Nanobody mutations against uroporphyrin-III C-methyltransferase

The starting design is a nanobody (VHH) that rests its CDR2 and CDR3 loops on a patch of helix, strand and loop on uroporphyrin-III C-methyltransferase. All structures and binding effects described here are computed predictions, not laboratory measurements.

Target sequence: MSMITIKRVYSDPEDADGFRVLVDRIWPRGMSKENAKLDLWMKDVAPSNELRKWFSHDPDKWDEFKTRYLKELEDKKELITHLKSLEYTNKTLTLIYSARDEKHNNAVVLRELLNKTLGD

Starting binder sequence: EVQLVESGGGLVQPGGSLRLSCAASGFTFSDYVMSWVRQAPGKGLEWIGTIFLRGFTLYNPSLKSLVTISRDNSKNTLYLQMNSLRAEDTATYYCAAADLTYPFGKVGNYDYWGQGTTVTVSS

Numbering is sequential along each chain, not by an antibody scheme. In the binder's CDR2, F52 lies against target F19, L40 and L86, with F56 and L58 covering the adjacent surface. Binder R54 forms a salt bridge with target D39 and hydrogen-bonds to the backbone of target G18, despite the nearby positive charge of target R20. In CDR3, L100 makes a backbone-to-backbone hydrogen bond with target W41, Y102 meets target L40, and F104 meets target H82.

Each mutant is made from, and compared with, the best binder so far, called the incumbent.

1. Q: Are V33→A and L53→Y likely to reinforce the interaction with the target?

A: No, it is predicted to stay about the same, so the starting design remains the incumbent. Binder V33 in CDR1 and L53 in CDR2 only graze the target. Alanine has no steady contact, while tyrosine lies against target D39 and hydrogen-bonds to the backbone of target L38. Binder D99 gains a salt bridge with target K33, but binder F104 loses its backbone hydrogen bond to target H82. The gains and losses may cancel.

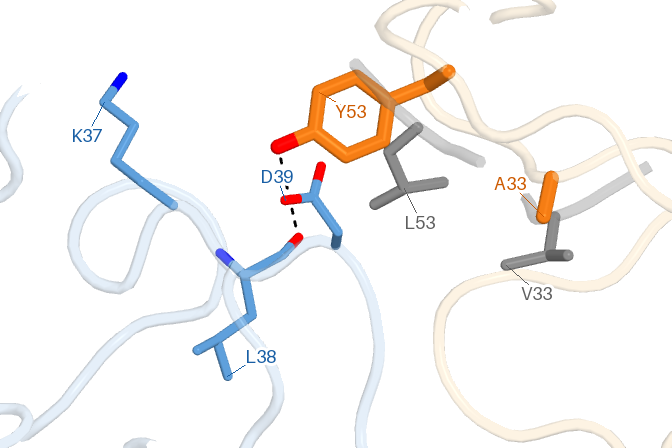
L53→Y and V33→A near target K37, L38 and D39, with old side chains gray, new ones orange and target residues blue. In every panel, a dashed line is a polar contact in that particular model; the text goes by what most predictions agree on, which may be fewer bonds.

2. Q: How do R54→W and L100→N affect the thermodynamic favorability of binding?

A: It is predicted to fall sharply, and the incumbent stays. This mutant cannot be placed reliably on the target, so its contacts are unknown. Tryptophan lacks the charge that pairs with target D39, and asparagine is polar where leucine lay against target W27 and K33. Either change could be responsible.

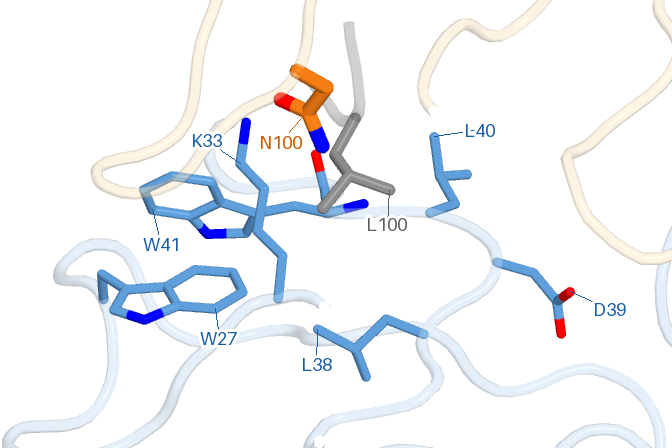
L100→N near target W27, K33 and W41, with the mutant laid onto the incumbent's pose.

3. Q: Would ordering F56→Y give me a better binder than I have now?

A: No, the prediction is a worse binder, so phenylalanine stays. The CDR2 ring still meets target F19, D39 and N90 but loses target G18. The added hydroxyl may be awkward to accommodate in this design, though the contact change is small.

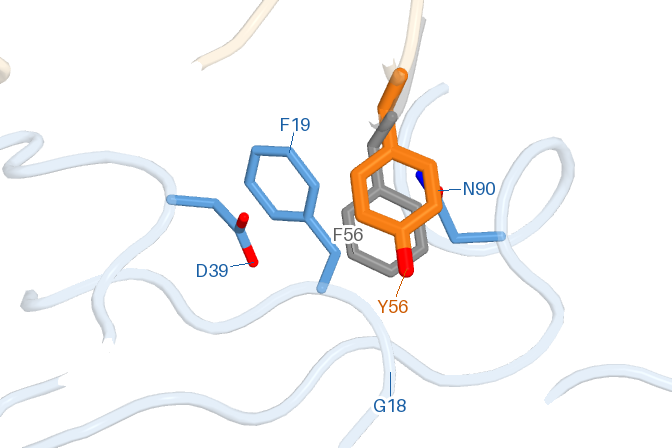
F56→Y beside target G18, F19, D39 and N90.

4. Q: Is there any binding penalty from Y102→W and P103→R?

A: None; the prediction is a bonus, and this mutant becomes the incumbent. In CDR3, tryptophan keeps tyrosine's contact with target L40, while arginine forms a salt bridge with target D44 where proline had no lasting contact. Binder R54 adds a hydrogen bond to the backbone of target K37, binder L58 trades target L86 for T89, and binder F104 loses its backbone bond to target H82. The new charge pair plausibly helps, but neither mutation is tested alone.

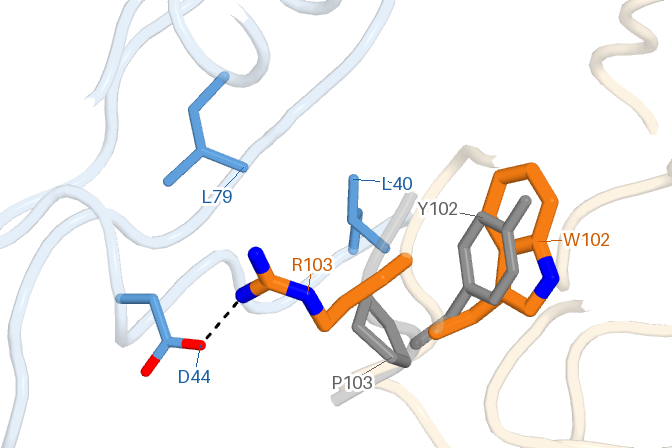
Y102→W and P103→R with target L40, D44 and L79.

5. Q: What happens to binding if we go with V33→R and R54→Q?

A: Predicted binding gets much weaker, and neither mutation is kept. Binder R33 reaches target L40. Binder Q54 stays against target K37 and D39, but the salt bridge and the bonds to the target backbone at G18 and K37 disappear. Although binder W102 gains contacts, binder R103 loses its salt bridge with target D44. The lost polar links probably outweigh the added packing.

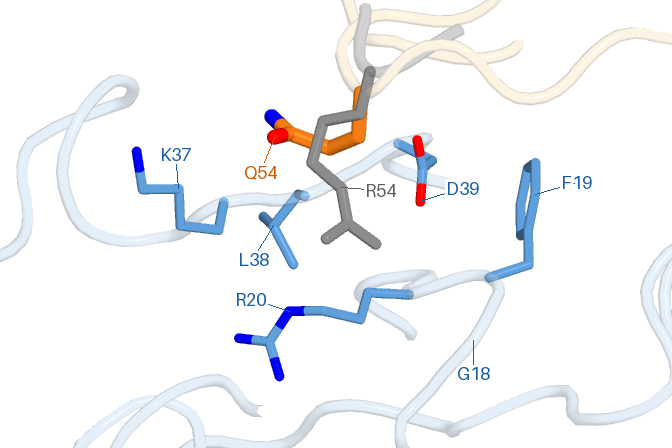
R54→Q among target G18, R20, K37 and D39.

6. Q: Suppose L100→N and F104→Y were introduced into the binder. What would happen to its binding?

A: It would be expected to weaken, so the incumbent holds. Binder L100 now nestles among target W27, L38, L40 and W41, whereas asparagine touches only target W41 and loses the backbone bond to it. Either ring at binder position 104 rests on target H82. This suggests that a small polar side chain suits the hydrophobic patch poorly, although the tyrosine may contribute.

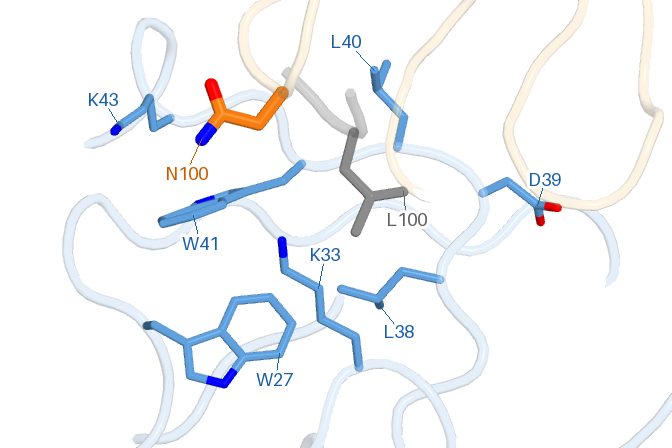
L100→N beside target W27, L38, L40 and W41.

7. Q: Is F56→Y likely to reinforce the interaction now that the binder carries W102 and R103?

A: No, it is predicted to undermine it severely, and the mutation is dropped. Tyrosine touches the same target residues as phenylalanine. Elsewhere, binder R54 loses its bond to the backbone of target K37, and binder L58 moves from target T89 to S85 and L86. These shifts do not clearly explain so large a loss.

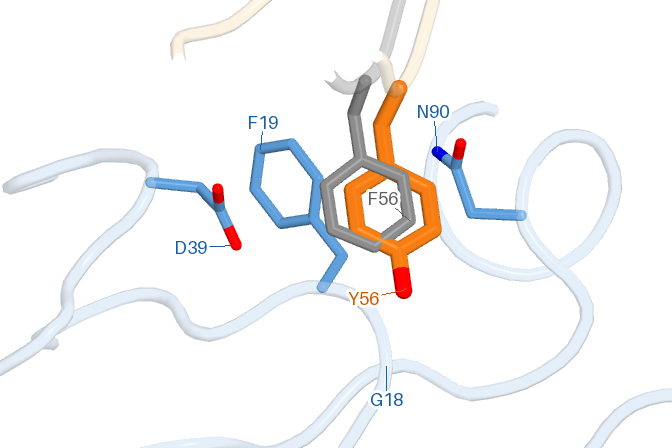
F56→Y with target G18, F19, D39 and N90.

8. Q: How is the thermodynamic favorability of binding affected by R54→K and L100→V?

A: It is computed to go down, leaving the incumbent in place. Lysine preserves the salt bridge with target D39 but not the bonds to the target backbone at G18 and K37. Valine keeps the backbone bond with target W41, while its packing moves to target K33 and D39. The whole pose shifts. Charge alone may not replace arginine's several hydrogen-bond donors, though the shorter valine could also matter.

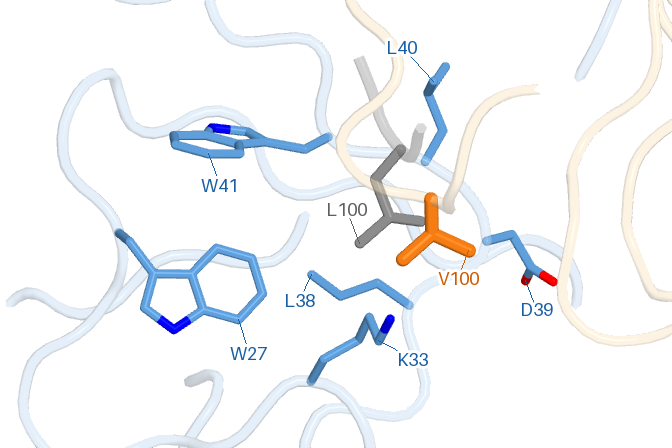
L100→V near target K33, D39 and W41.

9. Q: Would ordering L100→M with V107→L give me a better binder?

A: Yes, a better binder is predicted, and both mutations carry forward. Flexible, hydrophobic methionine fits against target W27, K33, L38 and W41 and retains the backbone bond. Binder position 107, also in CDR3, has no stable target contact before or after. In CDR2, F52 gains contact with target L40, and R54 adds a backbone hydrogen bond with target D39. Methionine may improve the fit, but an indirect effect of binder L107 is possible.

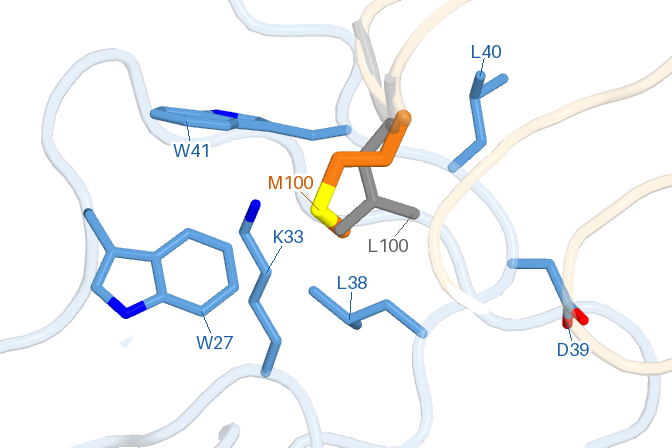
L100→M among target W27, K33, L38 and W41.

10. Q: Any binding penalty from F56→Y and T101→S?

A: Yes, a penalty is predicted, so neither is adopted. Tyrosine keeps the ring's contacts and adds a hydrogen bond to the backbone of target G18. Serine in CDR3 touches target W41, as threonine does, while binder R54 loses its backbone bond with target D39. A new hydrogen bond need not bring a net gain, since its partners must give up bonds to water.

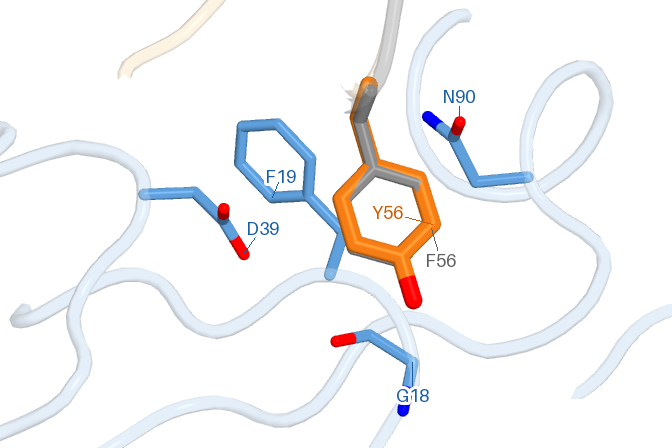
F56→Y next to target G18, F19, D39 and N90.

11. Q: What happens to binding if we go with R54→Q and F56→V?

A: Modelled binding gets far weaker, and the incumbent stands. Glutamine merely brushes target D39, giving up arginine's salt bridge and hydrogen bonds. Valine reaches target F19 and N90 but no longer G18 or D39. Both mutations withdraw contacts from the same target residues, which probably accounts for the loss.

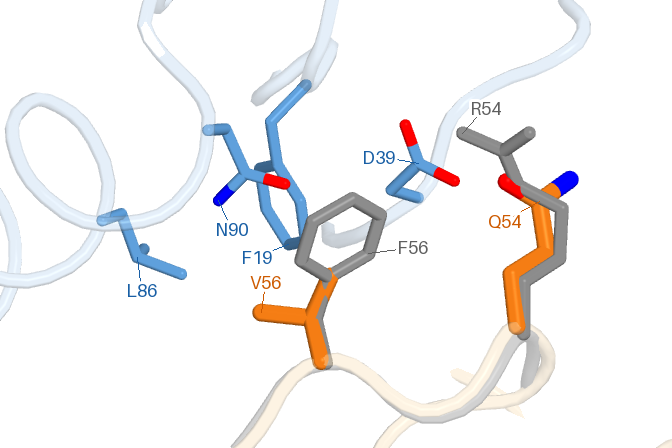
R54→Q and F56→V near target F19, D39, L86 and N90, with the earlier binder laid onto the mutant's pose.

12. Q: Suppose F52→Y were introduced. What would happen to binding?

A: It would be expected to improve, making this mutant the incumbent. The CDR2 ring keeps its hydrophobic seat on target F19, L40 and L86, adds contact with target D39 and H82, and hydrogen-bonds to that histidine. Binder T101 also picks up target K43. This lone mutation earns the credit, probably because its hydroxyl finds a partner without sacrificing packing.

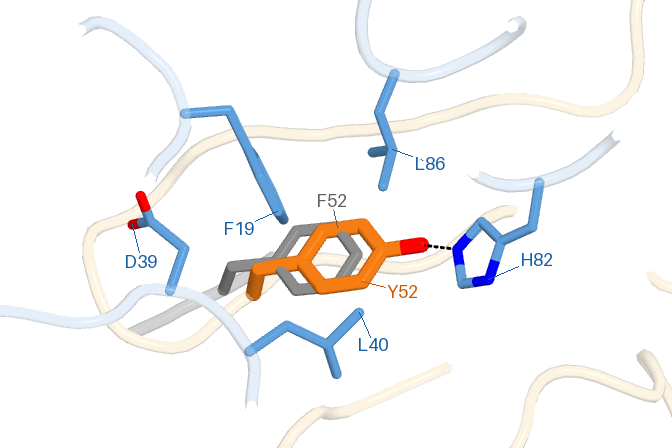
F52→Y among target F19, D39, L40, H82 and L86.

13. Q: With Y52 in the binder, is F56→Y likely to reinforce the interaction?

A: No, it is predicted to leave it about as it is, so binder F56 stays. Tyrosine preserves the ring's contacts and bonds to the backbone of target G18, with no evident benefit. The same mutation is costly in earlier designs, so its effect appears to depend on the surrounding sequence.

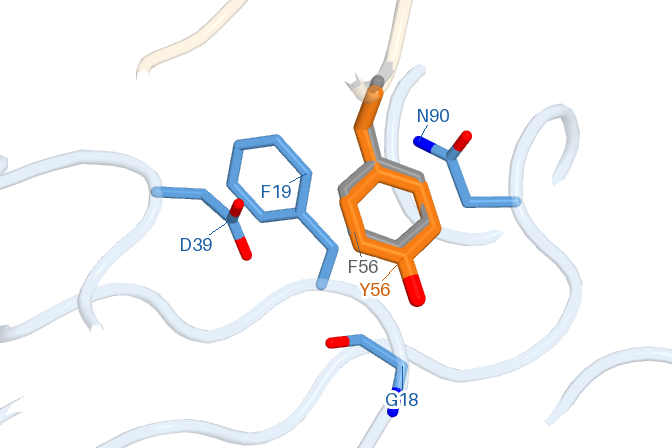
F56→Y alongside target G18, F19, D39 and N90.

14. Q: How does Y52→T affect the thermodynamic favorability of binding?

A: It drops steeply in the prediction, and tyrosine is retained. Threonine touches target F19 and hydrogen-bonds to target D39, but loses target L40, H82 and L86. The salt bridge between binder D31 and target K33 also goes. A short polar side chain apparently cannot replace a ring spanning this largely hydrophobic surface.

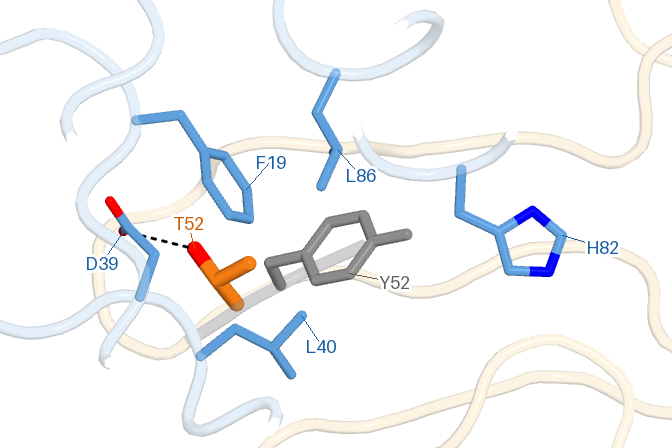
Y52→T with target F19, D39, L40, H82 and L86.

15. Q: Would ordering V33→I and M100→I give me a better binder than I have now?

A: Yes, the prediction is a better binder, and both are kept. Binder I33, like valine, only skims target D39 and L40. Binder I100 settles on target L40 and W41 and keeps the backbone bond, while giving up target W27, K33 and L38. Binder R54 gains contact with target R20. The less flexible isoleucine may steady CDR3, but the contacts neither explain the gain nor show which mutation supplies it.

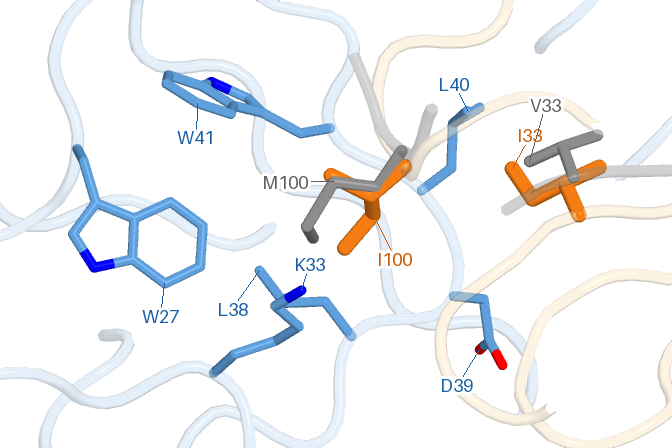
M100→I and V33→I near target W27, D39, L40 and W41.

This last mutant is the best design overall, with a confidently modelled interface and far better predicted binding than the start. It carries V33→I, F52→Y, L100→I, Y102→W, P103→R and V107→L.

Final binder sequence: EVQLVESGGGLVQPGGSLRLSCAASGFTFSDYIMSWVRQAPGKGLEWIGTIYLRGFTLYNPSLKSLVTISRDNSKNTLYLQMNSLRAEDTATYYCAAADITWRFGKLGNYDYWGQGTTVTVSS

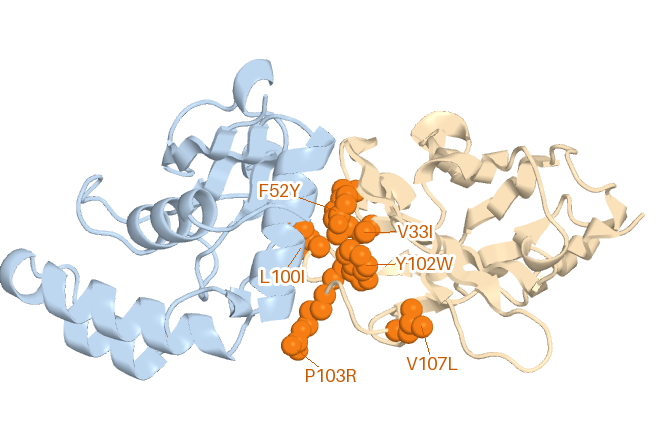
The whole final complex, with the target pale blue, the binder pale orange and side chains that differ from the start as orange spheres.

In the binder's CDR2, the predictions favor an aromatic ring at position 52, preferably tyrosine, to cover target F19, L40 and L86 and bond to target H82. They favor arginine at binder position 54, pairing with target D39 and bonding to the target backbone at G18 and K37. Phenylalanine suits binder position 56, where tyrosine is at best neutral.

In CDR3, they favor a sizeable hydrophobic residue such as isoleucine at position 100, with its backbone bonded to target W41. Binder T101 also rests on target W41, binder R103 pairs with target D44, and the binder's W102 and F104 rings end up against target H82.

The predictions argue against shrinking the rings at binder positions 52 and 56, replacing binder R54 even with lysine, and putting asparagine or valine at binder position 100. Of these warnings, only the one for position 52 rests on an isolated mutation; the others are inferred from pairs.